Q: What is the target, and where is its site?

A: It is CDP-paratose 2-epimerase from Chloroflexota, possibly a single domain. The site spans strands and loops, mixing hydrophobic and charged side chains.

Q: The target sequence is: MNSQTLVNSPLEKSFNFFANAGNLDRITPPWLRFKIITKTPIMMSRGTEIQYRLKIHRVPVSWTSEIALWEPPVRFVDRQLAGPFKYWNHLHQLSEDGAGRTLITDQVEYRVPFGKFAHSIFVGNDLLKIFEFRNQEVEKILS

The starting nanobody is: DVQLQASGGGSVQAGGSLRLSCVASQNILSFNKMGWYRQVPGSQRERVALIDDRGTSYAGSVEGRFTISRDNAKNSIYLQMNNLKPEDSAVYYCRAFKWSEYWGQGTQVTVSS

The predicted pose of the binder on its target:
């Protein structure tokens, strides 16, 4: 899954928004009931683990992520350690467009467990809705 | 109910090698990811190595010296530790991830100069 948005905000300000884990709930759809469990403030670096809870189709889900790559101000990767996917790898990439704006690219690679119990189109549609909401909120916040 | 049994710790001199083993009570293909963590007294546990279907990853301090591997037939993962240094001395823990996460009992590694 790939998603892009262009925000009217400089590169470092845009990166620092994502680098603050406390901002994640501001860009996560309210129907997911997202809550960070790891004690804040969270020091972001390679190897940092973050635990959260959310509801997917009214089912409570616990999720533990690890920051697998931390390259401020241009990119970072979070990946699932424990959670509902067989694997989940989320690349966040930021680049400046020379006019003081930032292009934010999200690339998510995932696999659902038990192929016969899960349908990738169902998960894909949920992700499209989630990233659509995220992009709208990010564009408002980083204007 | 998941049980993880770690073994293979011991004492070696600097420059030596050890191989840690972790045997799971269930099929390790059912886990999303497995790995090794270590802890020195007074510190948090730190990630050493992770393995899944996509590959492996290592902490910078051990990259090039340690190798994680798995043997699906034996429901085991391993950590081959080469060129050991005194700062590698720690209790090493096996960890597994699914919907939940699980820890094995630790195995002590002591590297003397």
């Amino acid at each position: 899954m790939n998603s892009q948005t262009l925000v009217n905000s400089p590169l470092e300000k845009s990166f620092n928004f994502f680098a603050n884990a406390g901002n994640l709930d501001r860009i996560t759809p309210p129907w997911l009931r997202f809550k960070i469990i790891t004690k804040t403030p969270i020091m972001m670096s390679r190897g940092t683990e973050i635990q959260y809870r959310l509801k997917i189709h009214r089912v409570p889900v616990s999720w533990t992520s690890e920051i697998a790559l931390w390259e401020p101000p241009v990119r970072f990767v979070d990946r699932q350690l424990a959670g509902p996917f067989k694997y989940w790898n989320h690349l966040h990439q930021l680049s400046e467009d020379g006019a003081g704006r930032t292009l934010i690219t999200d690339q998510v690679e995932y696999r659902v467990p038990f192929g016969k119990f899960a349908h990738s189109i169902f998960v894909g549609n949920d992700l499209l809705k989630i990233f659509e909401f995220r992009n709208q909120e990010v564009e408002k916040i980083l204007s | 109910d998941v049980q993880l049994q770690a073994s293979g710790g011991g004492s070696v001199q600097a420059g030596g090698s050890l191989r840690l083993s972790c045997v799971a009570s269930q099929n390790i293909l059912s886990f999303n990811k497995m790995g090794w963590y270590r802890q020195v007294p007074g510190s948090q546990r730190e990630r050493v190595a992770l393995i899944d279907d996509r590959g492996t990853s290592y902490a910078g301090s051990v990259e090039g010296r340690f190798t994680i591997s798995r043997d699906n037939a034996k429901n085991s993962i391993y950590l081959q530790m080469n060129n050991l240094k005194p700062e590698d001395s720690a209790v090493y823990y096996c960890r597994a991830f699914k919907w939940s996460e699980y820890w094995g009992q630790g195995t002590q590694v002591t590297v003397s100069s």

How are mutants judged?

A: Structures and binding effects alike are computed, not measured. Each mutant is compared with the template, the best design so far. Numbering is sequential along each chain.

Q: Binder Leu50 in CDR2 grazes target Glu66, Arg79 and Leu81. Binder Arg54 rests on target Tyr87 and pairs with Glu109. Is L50D with R54E expected to enhance or reduce affinity?

A: It is expected to reduce it, and no reliable pose emerges. Both new carboxylates may be repelled by the target's glutamates.

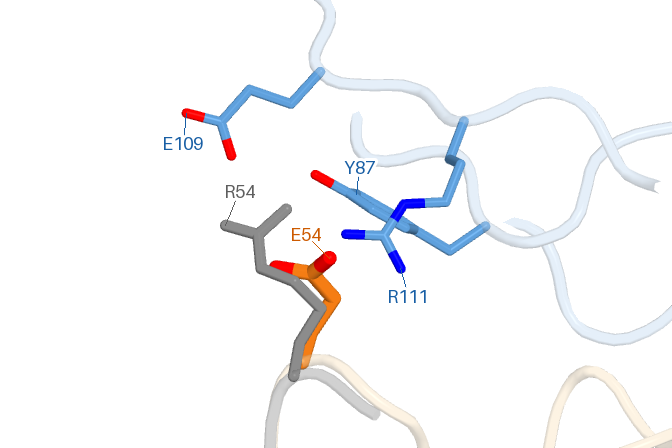
R54E overlaid on the template's pose, with the old side chain gray, the new orange, and target Tyr87, Glu109 and Arg111 blue. Here and below, any dashes link polar atoms that lie close in one sampled model; the text counts only contacts that most of the models share.

Q: D53I with R54I replaces that arginine and its neighbour, which brushes target Lys86. Is this a gain-of-affinity mutant?

A: No, predicted affinity falls. The binder's placement is uncertain, but losing the salt bridge to target Glu109 is a plausible cost.

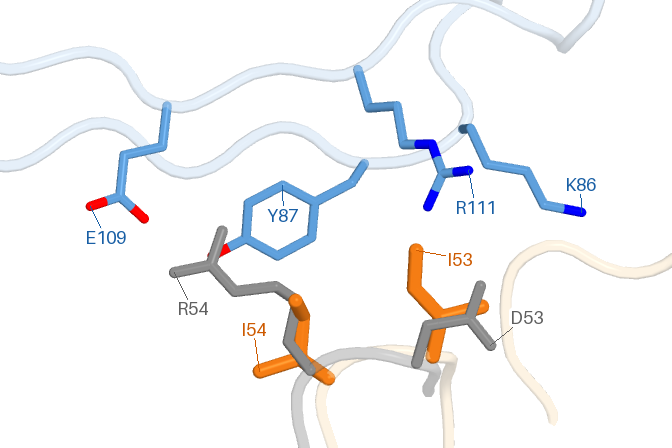
D53I and R54I with target Lys86, Tyr87, Glu109 and Arg111.

Q: Binder Lys33 in CDR1 lies against target Leu81, near Arg79; binder Glu101 in CDR3 skims target Thr64 and Ala82. Will the target be bound less tightly after K33Q, L50Q and E101I?

A: Yes, far less tightly, by prediction. Without a dependable pose, the contacts cannot explain why.

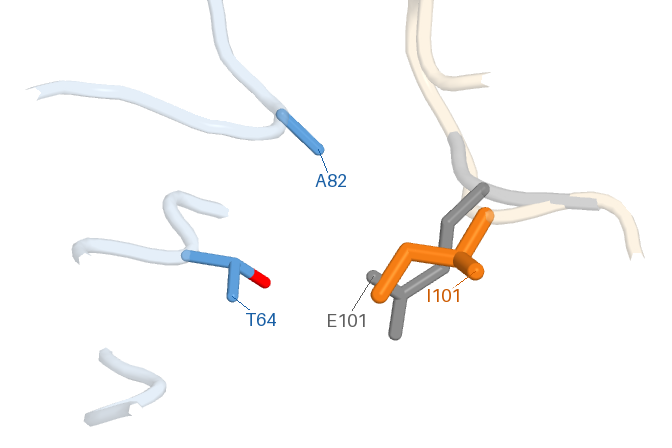
E101I overlaid on the template's pose, with target Thr64 and Ala82.

Q: Binder Asn32 in CDR1 hydrogen-bonds to target Phe85's backbone and touches Lys86; binder Arg95 in CDR3 pairs with target Glu49. Would you expect N32W with R95N to destabilise the complex?

A: Yes, the modelled complex is greatly destabilised, with no clear pose. Tryptophan may crowd a small polar site, and asparagine cannot keep the salt bridge.

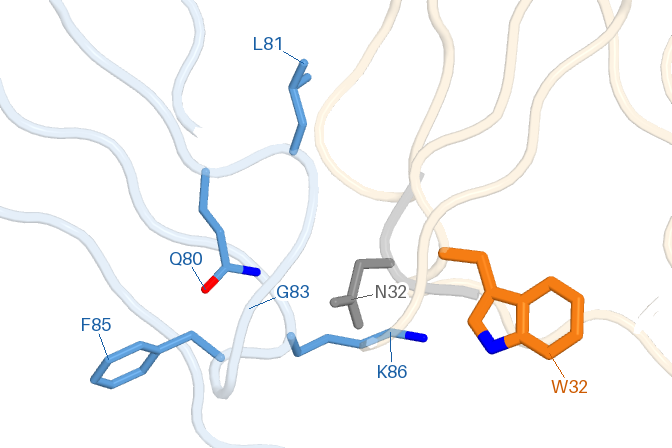
N32W overlaid on the template's pose, with target Gln80, Leu81, Gly83, Phe85 and Lys86.

Q: I only have budget for improved binding. L50V with S100K shortens binder Leu50 and replaces a CDR3 serine that just reaches target Ala82. Does it qualify?

A: It doesn't; predicted binding goes down. The pose is unresolved, and such faint original contacts suggest no clear cause.

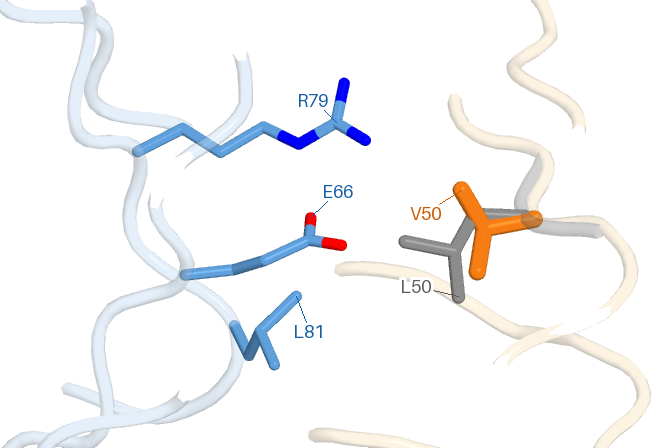
L50V overlaid on the template's pose, with target Glu66, Arg79 and Leu81.

Q: L50F with R54L changes the leucine near target Leu81 and the arginine paired with target Glu109. Does that favour binding or disfavour it?

A: It disfavours predicted binding and yields no trustworthy pose. Every mutant replacing binder Arg54 has lost ground, suggesting the arginine helps, though it never changes alone.

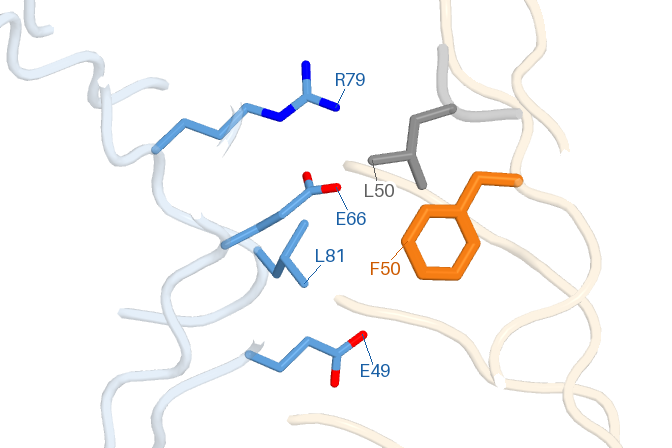
L50F with target Glu49, Glu66, Arg79 and Leu81.

Q: L50H, S100Y and E101S replace light contacts around target Leu81 and Ala82. Should they enhance or reduce affinity?

A: They are expected to enhance it, and this becomes the template. Binder His50 settles against target Leu81, binder Tyr100 meets target Ser62, and binder Ser101 grazes target Ala82. Binder Ser57 loses its hydrogen bond to target Arg79. Fuller packing by the two rings may outweigh that loss, but no swap can be singled out.

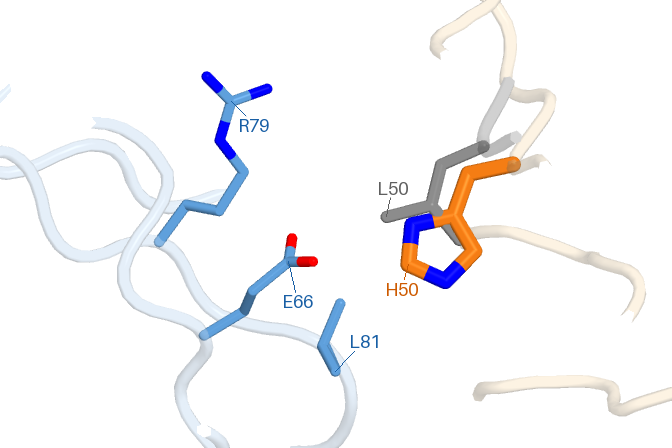
L50H with target Glu66, Arg79 and Leu81.

Q: Binder Leu29 in CDR1 now only brushes target Lys86, while binder Phe97 in CDR3 sits on target Leu81. Do L29I and F97Y bring a gain of affinity?

A: No, computed affinity drops sharply, with no convincing pose. The added hydroxyl may suit that hydrophobic patch poorly, or isoleucine's branching may disturb CDR1.

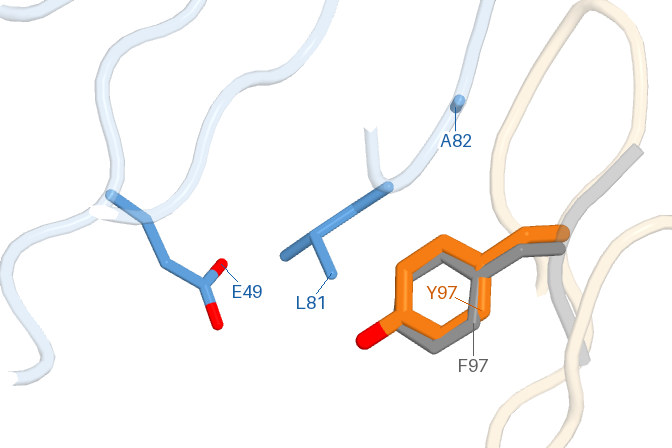
F97Y with target Glu49, Leu81 and Ala82.

Q: Binder Lys33 still touches target Leu81 near Arg79, and binder Tyr58 in CDR2 skims target Arg46. Will binding be less tight after K33V and Y58D?

A: No, it is predicted to be tighter, making this the template. Binder Val33 keeps the packing, presumably without the repulsion from target Arg79, and binder Asp58 forms a salt bridge with target Arg46. Binder residues 29 to 31 gain backbone hydrogen bonds to target Lys86. Meanwhile, binder Arg54 leaves target Tyr87 and Glu109, and binder Trp99 loses a backbone bond to target Gly83.

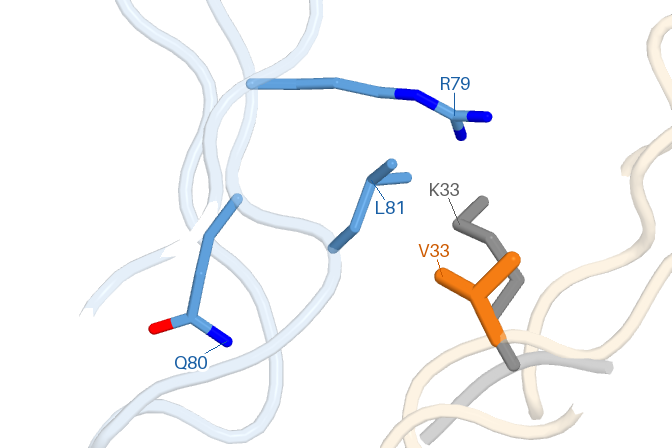
K33V with target Arg79, Gln80 and Leu81.

Q: Binder Leu29 and CDR3's Lys98 hydrogen-bond through their backbones to target Lys86 and Gly83, respectively. Would L29S with K98G destabilise the complex?

A: Yes, modelled stability falls. Glycine keeps the bond to target Gly83, but binder residues 29 to 31 lose theirs to target Lys86, where binder Asp53 trades packing for a salt bridge. Smaller residues may leave the loops too flexible.

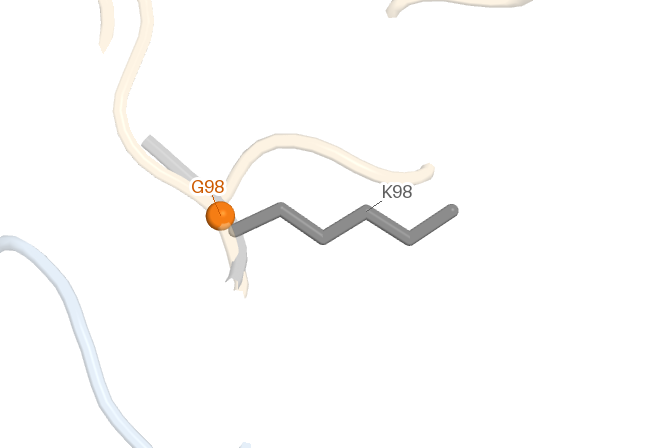
Close-up of K98G, with no target residue near enough to draw.

Q: Binder Ser30 also has a backbone bond to target Lys86. Does S30D, paired with the same K98G, earn a place in my budget?

A: It doesn't; computed binding declines. The bond to target Gly83 survives, but binder residues 30 and 31 lose theirs to target Lys86, which again pairs with binder Asp53. Binder Arg54 also comes off target Arg111. K98G is a shared suspect, though never isolated.

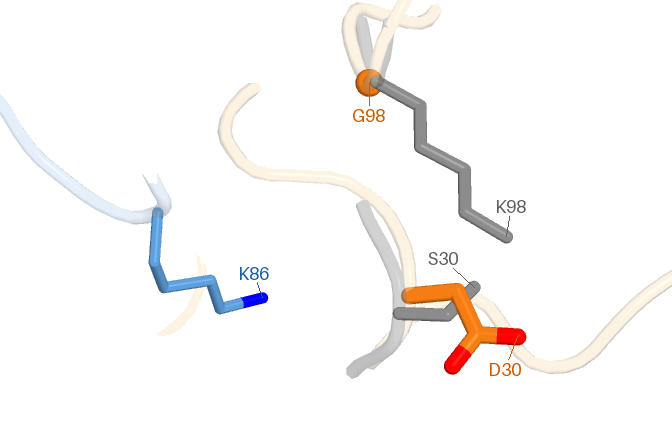
K98G and S30D with target Lys86.

Q: Beside binder Lys98 and its backbone bond, Trp99 lies against target Val61 and Pro84. Do K98L and W99Y favour binding?

A: They are predicted to disfavour it. Binder Leu98 keeps the bond, while binder Tyr99 touches target Gly83 and Pro84 and hydrogen-bonds to Ser62's backbone. The smaller ring gives up target Val61, which may cost hydrophobic burial.

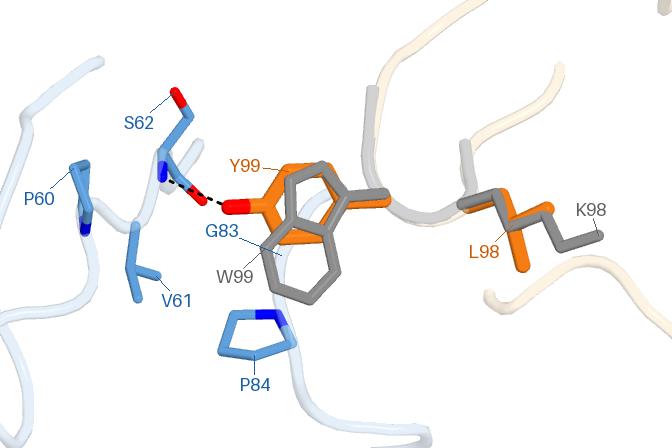
W99Y and K98L with target Pro60, Val61, Ser62, Gly83 and Pro84.

Q: V33A, D58Y and W99F change the valine on target Leu81, the aspartate paired with target Arg46, and that same tryptophan. Are they affinity-enhancing or affinity-reducing?

A: They are expected to be strongly reducing. Binder Ala33 has no lasting contact, and binder His50 shifts from target Leu81 to Arg79. Binder Tyr58 makes a backbone bond to target Arg46, binder Phe99 covers target Val61, Gly83 and Pro84, and binder Arg54 regains target Glu109. Uncovering target Leu81 may be the cost, along with losing the larger ring.

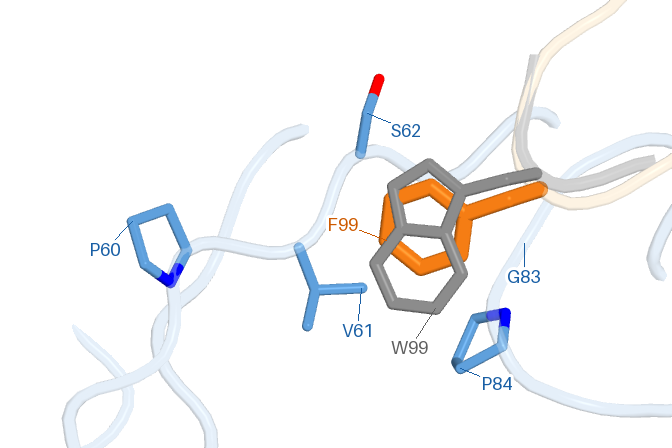
W99F with target Pro60, Val61, Ser62, Gly83 and Pro84.

Q: R95N with K98R changes the binder's partners for target Glu49 and Gly83. Is this a gain-of-affinity mutant?

A: No, predicted affinity falls steeply, and no pose is reliable. Both mutants carrying R95N fare very badly, which points to the lost salt bridge without proving it.

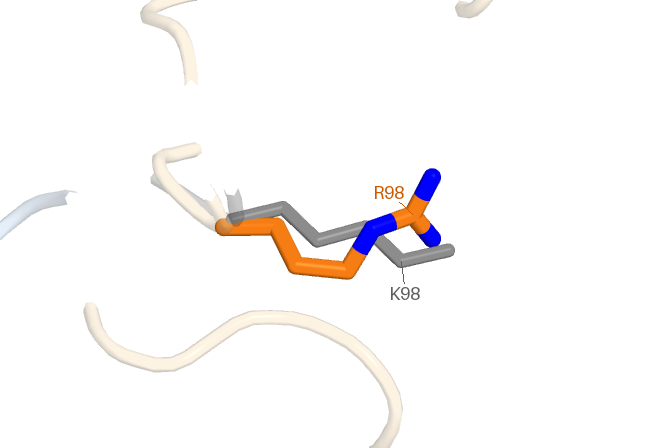
K98R overlaid on the template's pose, with no target residue near enough to draw.

Q: S30D with D58Y replaces the serine bonded to target Lys86 and the aspartate paired with target Arg46. Will the target be held less tightly?

A: No, more tightly, by prediction, so this becomes the template. Binder Asp30 only grazes target Lys86, and binder Tyr58 bonds to target Arg46 through its backbone. Elsewhere, binder Tyr37 gains packing against target Glu49, binder His50 hydrogen-bonds to target Glu66, and binder Asp52 pairs with target Arg79. Binder Arg47 and Arg54 escape the like charges of target Arg79 and Arg111, though binder Asp53 comes off target Lys86. The gain may reflect this wider resettling. Both swaps also appear in losing mutants, so context seems to matter.

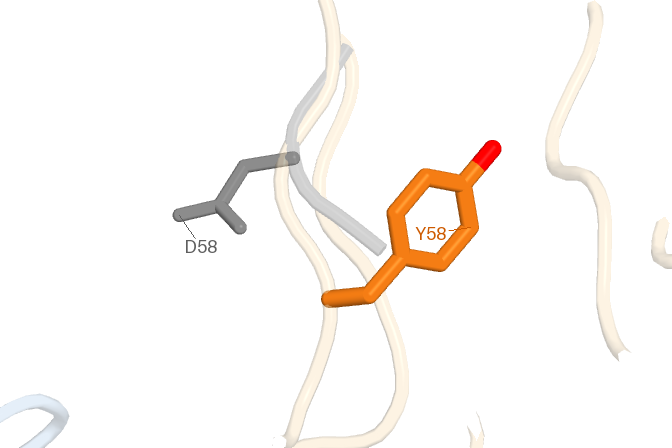
D58Y with the previous template overlaid on the mutant's pose, and no target residue near enough to draw.

Q: Which design is best overall?

A: That one, with a confident modelled interface and far better predicted binding than the start. It carries S30D, K33V, L50H, S100Y and E101S, with binder Tyr58 restored.

Its sequence is: DVQLQASGGGSVQAGGSLRLSCVASQNILDFNVMGWYRQVPGSQRERVAHIDDRGTSYAGSVEGRFTISRDNAKNSIYLQMNNLKPEDSAVYYCRAFKWYSYWGQGTQVTVSS

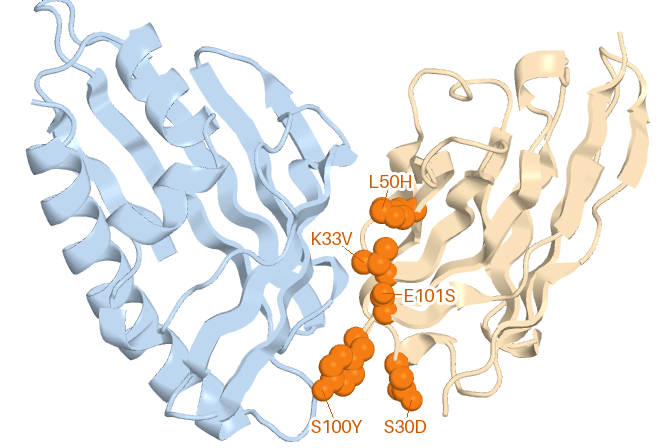
The final complex, target pale blue and binder pale orange, with side chains that differ from the start as orange spheres.

Q: What does this target want from a binder?

A: The predictions favour covering target Leu81 with binder Val33, His50 and Phe97, and target Pro84 with a large aromatic, binder Trp99. Histidine offers both packing and hydrogen bonds to target Glu66 and Arg79.

Around that centre they favour complementary charges: binder Arg95, Arg47 and Arg54 for target Glu49, Glu66 and Glu109, and binder Asp52 and Asp53 for target Arg79 and Arg111. The binder's small, polar Asn32 bonds to the target backbone, while the backbones of binder Leu29, Phe31 and Lys98 hold target Lys86 and Gly83.

On the binder, they argue against removing Arg95 or Arg54, shrinking Val33 or Trp99, enlarging Asn32, adding a hydroxyl to Phe97, or putting glycine at 98. Every mutant combines swaps, so each preference remains an inference.